Mutating a minibinder against a bacterial cupin domain-containing protein

The target was a bacterial cupin domain-containing protein: MQDSFIKLTDFDKSAIYLTDYSGFSEWERHPAGDELVHVIEGETTLVLLNDGIESKNKLLSGEFLVVPQGVWHRFESPKGLKVLTITPPPTEHSIIKPG

The starting binder was an 84-residue minibinder: SLDGFGFGSPYLLVRHFIEQNDTSGMSDDEVAAALVDFKIELMKELRAEYAGDPEVLAIMDKHVESFRKRAKALYRKIKAELNQ

Predicted starting complex, target first:
């Protein structure tokens, strides 16, 4: 996700982050655990990749989704998003669609 | 680590390109042009997905143009970092 993520606090084996973002992210996954993605303002389509099949999940303000451990995902937020996440380190990145 | 340049982090895009391609025979201008072509190719599926949404397509075009303006400088920076 963005380098501008602000770490708000540690939370168990994860950390809580807040950021403003607009655009289309690279692919990411978190091999150590689940991630909470909670839309504070704006919207996103959160795309999860399971065995090469994309699942597109539209999230509006106030909605959340859990990205399961190790699942590649990316944000499609061309019109803007303020998002809070609970994310376990480390994050793996790919500019190319995995698989 | 992402920035608002459209598809993926510009840093990761350039780093990936350098790692996957031999640029030793290319001028910086040639590499910058190839990087823009690569970004456009990476966005091809997204452009198809949003083909019915002119506002999003315009946003994508702005992201490509922003990257075009910065590609050469970013390449030089990352190339220097990788040679250390």

All structures and outcomes described here are computed predictions, and none was tested by experiment.

Round 1 made G4->N, F7->Y and G8->V in the binder's N-terminal loop. G4 had no lasting partner, F7 grazed target F24, R74 and I95, and G8 shared a backbone hydrogen bond with target F24. The predicted interaction lost strength against the starting design, which remained the template for further mutation. In a shifted pose, Y7 lay against target F24 and V8 against E26 and I95, but the backbone bond was gone, a possible cause of the loss.

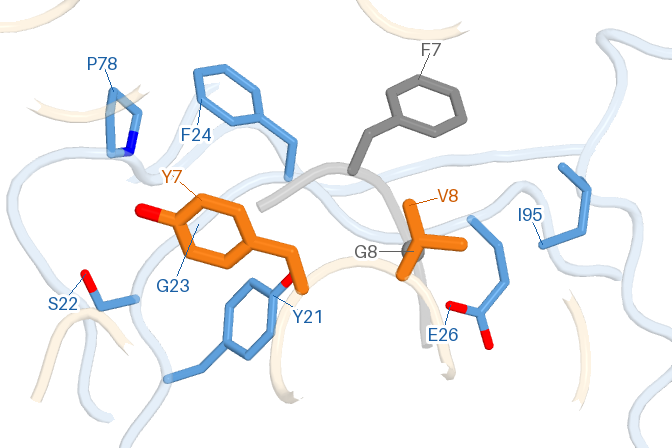
F7->Y and G8->V near target F24, E26 and I95, with the old binder overlaid on the new pose, old side chains gray, new ones orange and target residues blue. In every panel, a dashed line is a polar contact in that particular model; a bond that most other predictions lack is treated as absent in the text.

Round 2 combined G4->A, L13->K and D53->L. Binder L13 had rested on target I95, and D53 had formed a salt bridge with target K79. Modelled engagement waned sharply, and the variant could not be placed reliably. Putting a charge at a nonpolar contact and removing an ion pair could each have contributed.

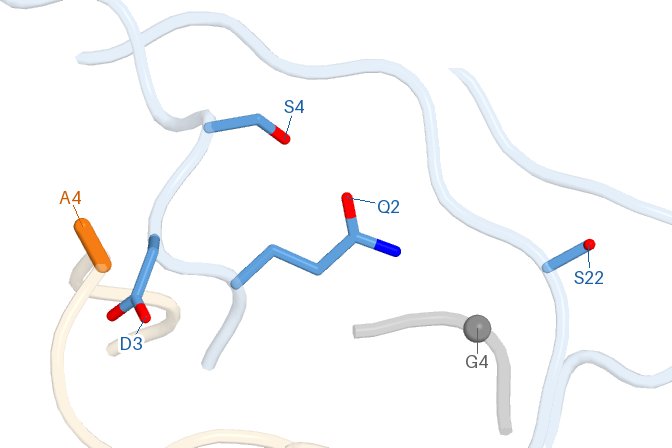
G4->A near target Q2, D3, S4 and S22, with the variant laid onto the earlier pose.

Round 3 tried L2->M, G6->Q and F7->Y. Like F7, the other two residues made only faint contacts, L2 with target E28 and G6 with target Y21, F24 and S25. The binder was predicted to bind about as before, so the template stayed. M2 reached target F5 and Y7 hydrogen-bonded to target R74, without net benefit.

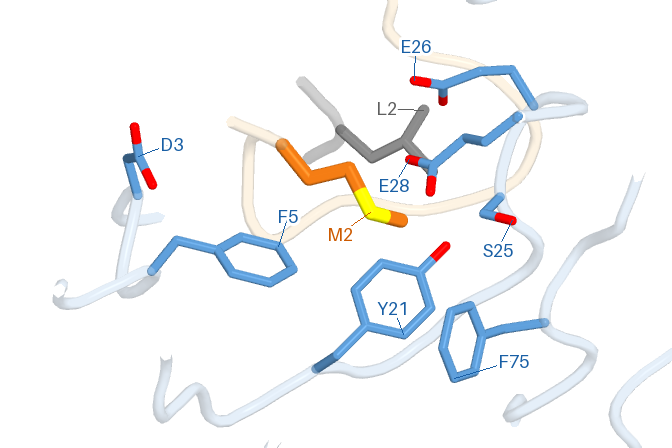
L2->M among target F5, Y21 and E28.

Round 4 made L46->F in the binder's second helix, where leucine had sat against target F24 and E76. The computed interaction was weaker than the template's. The new ring met target F24 and R74, but the binder moved and its H16 left target I96. The larger side chain may have fitted only by displacing the binder.

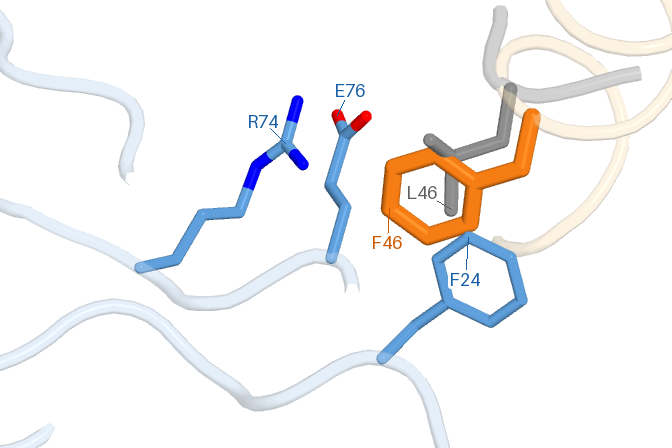
L46->F beside target F24, R74 and E76.

Round 5 applied L2->I to the leucine that brushed target E28. Predicted engagement persisted essentially unchanged, and the mutation was not kept. I2 settled on target F5, while the pose shifted and binder G8 lost its backbone bond to target F24. Gain and loss may have cancelled.

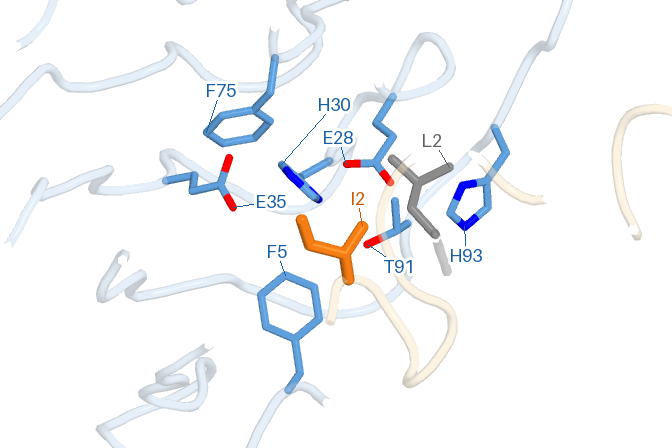
L2->I near target F5, E28 and F75, with the old binder overlaid on the new pose.

Round 6 joined L2->F and G6->L, at lightly engaged loop positions, to I59->F in the third helix, where isoleucine had touched target P78. The variant was expected to bind more loosely. In an altered pose, F2 met target D20 and Y21, L6 met F24, and F59 met S22 and G23. These contacts did not clearly explain the decline.

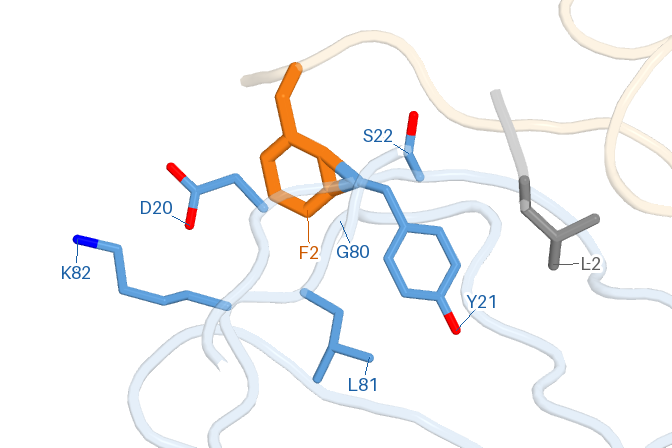
L2->F near target D20 and Y21, with the old binder overlaid on the new pose.

Round 7 made D3->H at a binder loop residue that skimmed target Y21. The modelled interaction kept roughly the strength of the template, which was retained. Yet H3 lay against target Y17, T87 and T91 and formed hydrogen bonds to E28, T87 and H93. Added contacts near the chain's end evidently did not guarantee a better design.

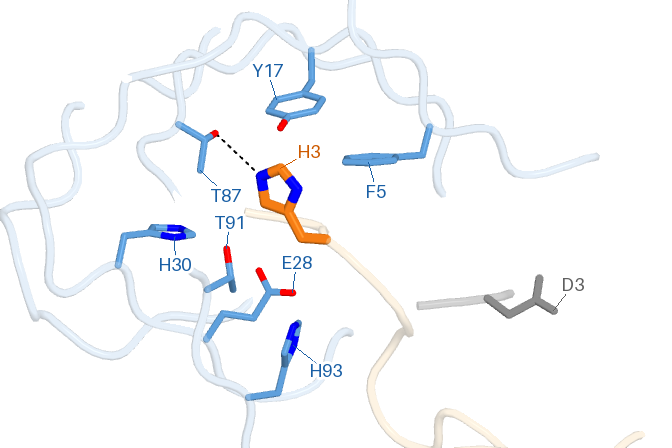
D3->H near target Y17, E28, T87, T91 and H93, with the old binder overlaid on the new pose.

Round 8 changed both binder residues that paired with target K79, through D53->L and E55->D. Predicted engagement waned. D55 preserved its salt bridge, whereas L53 found no stable partner, suggesting that the lysine was better served by both carboxylates.

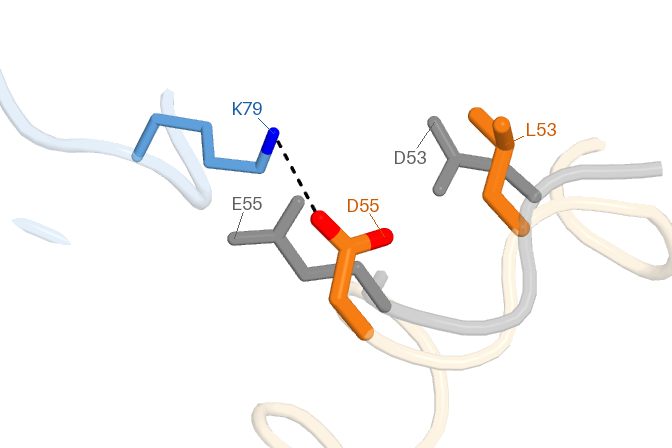
E55->D and D53->L beside target K79.

Round 9 paired G6->Q, at the glycine bordering target F24, with I59->V, at the contact with target P78. The binder was predicted to hold the target more loosely. Q6 made only glancing contacts, V59 scarcely reached P78, and binder E55 lost its bridge to target K79. The shorter side chain may have loosened the third helix, although it was not tested alone.

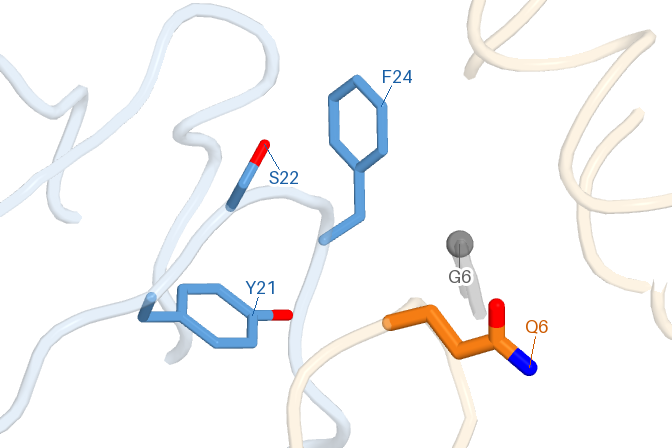
G6->Q near target Y21, S22 and F24.

Round 10 made E49->Q in the second helix. The glutamate had formed a salt bridge with target K56 while lying near the like charge of target E76. The computed interaction lost strength. Q49 hydrogen-bonded to both residues, and binder L46 slipped off E76. The ion pair was apparently worth more than relief from the neighbouring repulsion.

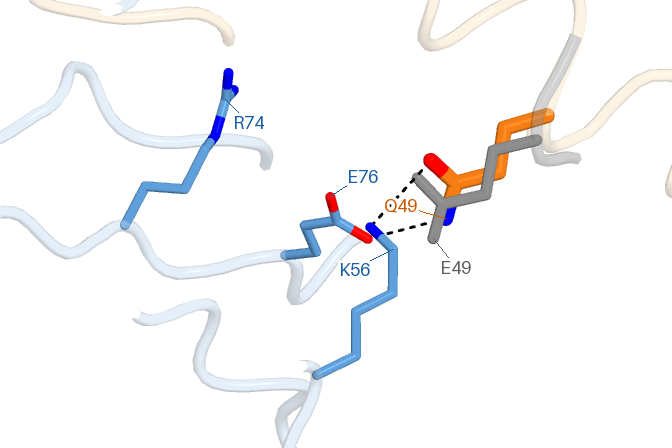
E49->Q with target K56, R74 and E76.

Round 11 combined G6->S in the loop with L12->V and E49->M. Binder L12 had leaned on target E26 and H93, and E49 had paired with target K56. Predicted engagement fell steeply, and no dependable pose emerged. Losing the salt bridge probably contributed, and the shorter valine may have added to the cost.

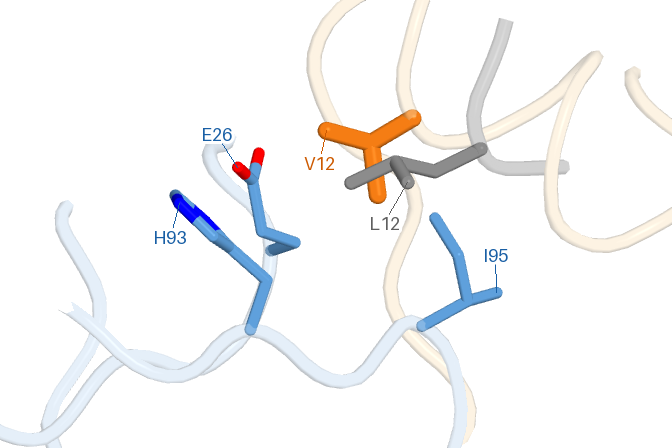
L12->V near target E26, H93 and I95.

Round 12 brought together G6->Q and F7->Y, at loop positions grazing target F24, and L46->D, at the leucine against target F24 and E76. The variant was predicted to bind more tightly and became the template. D46 still touched F24 and gained a salt bridge to target R74, despite nearby E76. Q6 and Y7 made little contact, while binder S1 and L2 gained some. The new ion pair was the likeliest reason, though the mutation was not isolated.

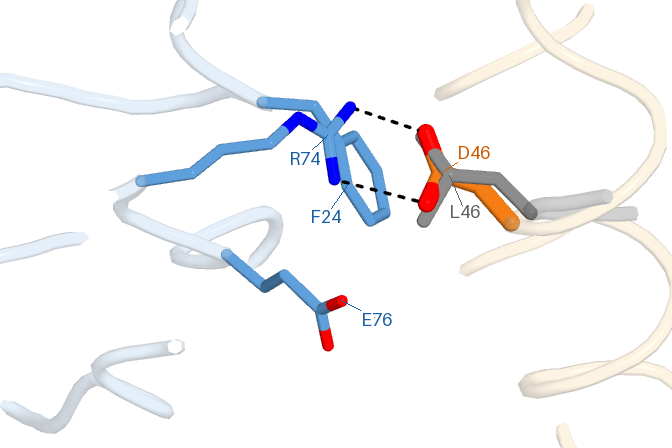
L46->D beside target F24, R74 and E76.

Round 13 made F5->Y at a binder ring that rested on target D3 and Y21. The modelled interaction kept about the same strength, and phenylalanine was retained. The tyrosine lay against the target's own F5, while binder S1 and L2 lost hydrogen bonds to target T91 and E28, apparently an even exchange.

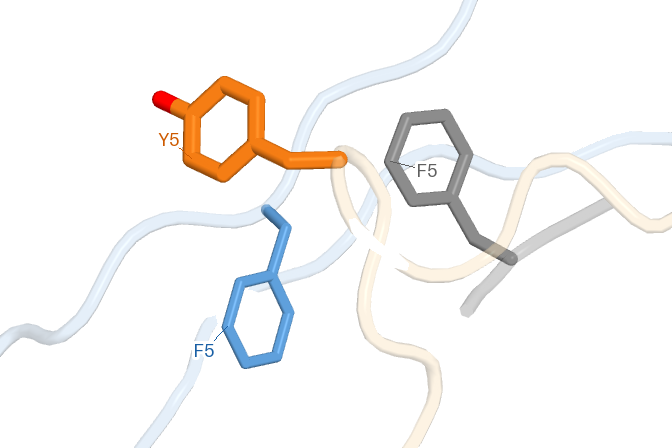
Binder F5->Y beside target F5, with the old binder overlaid on the new pose.

Round 14 applied E49->I to the salt-bridge partner of target K56. Computed engagement waned greatly. The isoleucine hardly reached target K56 or E76, and binder V56 lost contact with target K79. As with glutamine and methionine, the result pointed to a need for negative charge here.

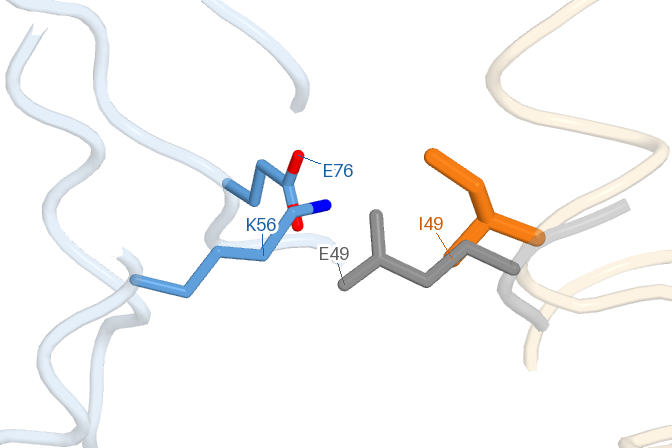
E49->I with target K56 and E76.

Round 15 made S1->K. The terminal serine had touched target T87 and hydrogen-bonded to E28, E35 and T91. With lysine, the binder was expected to bind more tightly, and it became the template. K1 itself had no persistent contact, but the pose changed, binder L2 gave up contacts, and binder F5 settled on target G23, F24 and P78. Releasing the terminus may have let the loop seat better.

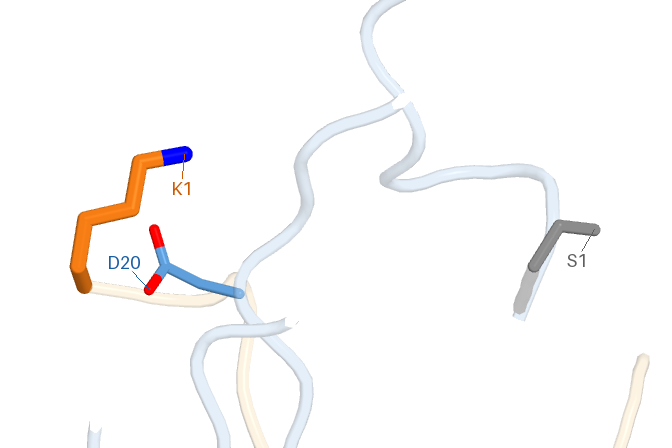
S1->K near target D20, with the old binder overlaid on the new pose.

Round 16 combined G8->V, at the backbone bond to target F24, with L13->F, at a contact with target I95. The predicted interaction gained strength, and both mutations were carried forward. V8 covered target E26 and I95 and, unlike in round 1, kept the backbone bond. F13 only skimmed I95, but binder F38 and L42 closed onto it, and E55 regained its bridge to target K79. Fuller burial of I95 plausibly helped, though the credit could not be divided.

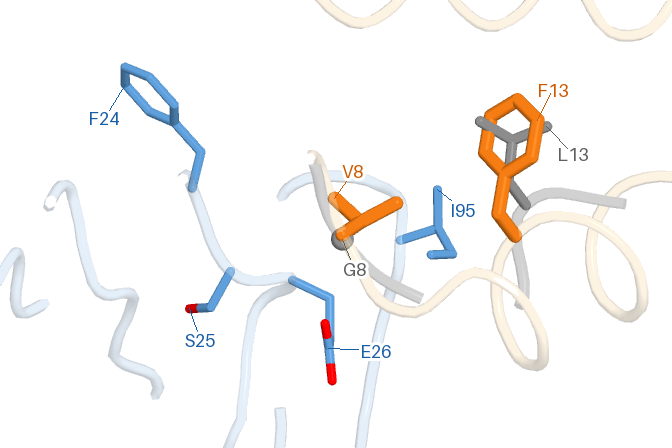
G8->V and L13->F near target F24, S25, E26 and I95.

Round 17 made L42->Y at a second-helix contact with target I95. Modelled engagement weakened. The tyrosine still touched I95 and hydrogen-bonded to its backbone, but binder F38 lost its contact there. The added polar bond seemingly did not repay the disturbed nonpolar cluster.

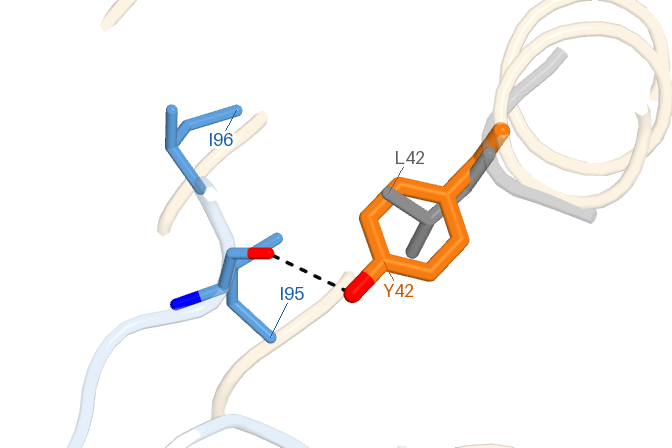
L42->Y beside target I95 and I96.

Round 18 made V56->W in the third helix, where valine had sat against target P78 and K79. The binder was predicted to bind far more loosely. Tryptophan touched the same residues, but binder D53 and E55 both lost their bridges to K79. The bulky indole probably kept the lysine from its partners.

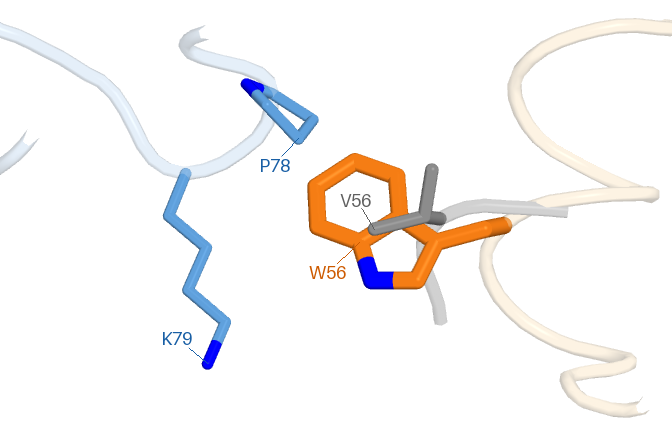
V56->W beside target P78 and K79.

Round 19 combined Y7->F, V8->G and D46->P. All three residues had contacted target F24; Y7 and D46 had also held target R74, and V8 had covered target E26 and I95. The computed interaction lost strength against the template. The F24 contacts survived, but the others disappeared, and binder L42 left I95. Losses around both R74 and I95 could account for the decline.

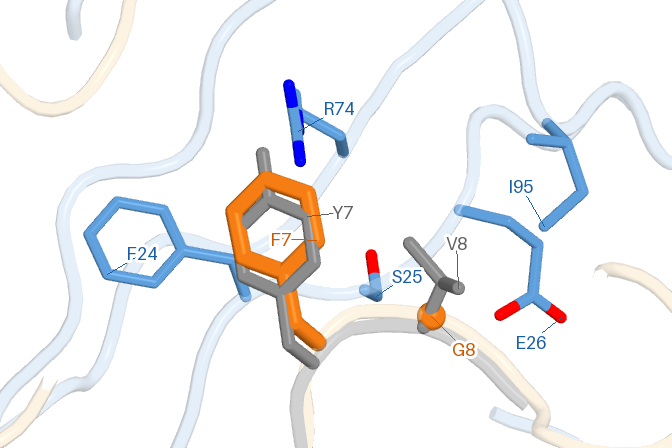
V8->G and Y7->F near target F24, E26, R74 and I95.

The best design was the template from round 16, predicted to be far better than the start and modelled with a confident interface. It carried S1->K, G6->Q, F7->Y, G8->V, L13->F and L46->D: KLDGFQYVSPYLFVRHFIEQNDTSGMSDDEVAAALVDFKIELMKEDRAEYAGDPEVLAIMDKHVESFRKRAKALYRKIKAELNQ

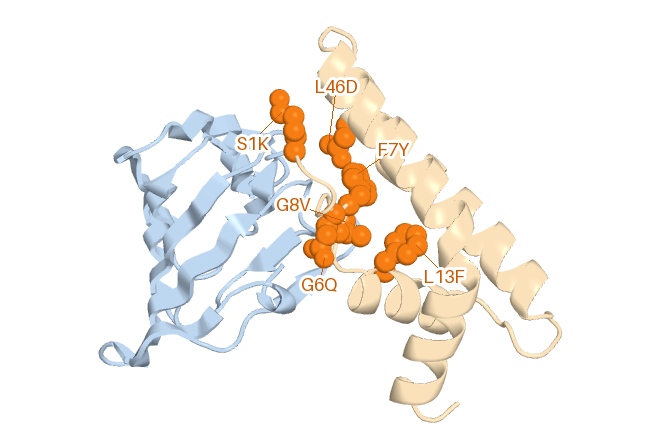
The final complex, with the target pale blue, the binder pale orange and side chains that differ from the start shown as orange spheres.

The predictions favored a binder that gripped target F24 by both backbone and ring. Binder positions 6 and 8 supplied backbone hydrogen bonds, while F5, Y7, Y50 and M60 provided aromatic and nonpolar packing. Target I95 formed another anchor, enclosed by binder V8, L12, H16, F38 and L42, with valine at position 8 favored when the backbone bond survived.

Around these anchors, the predictions favored an acidic partner for each basic target residue in the site: binder E49 for K56, D46 for R74, and D53 with E55 for K79. Binder tyrosines 7 and 50 added hydrogen bonds to target R74 and E76. The changes to avoid were removing those carboxylates, even near the like charge of target E76, and placing large aromatic residues at binder positions 42, 46 or 56. Extra contacts from binder positions 2 and 3 brought no predicted gain.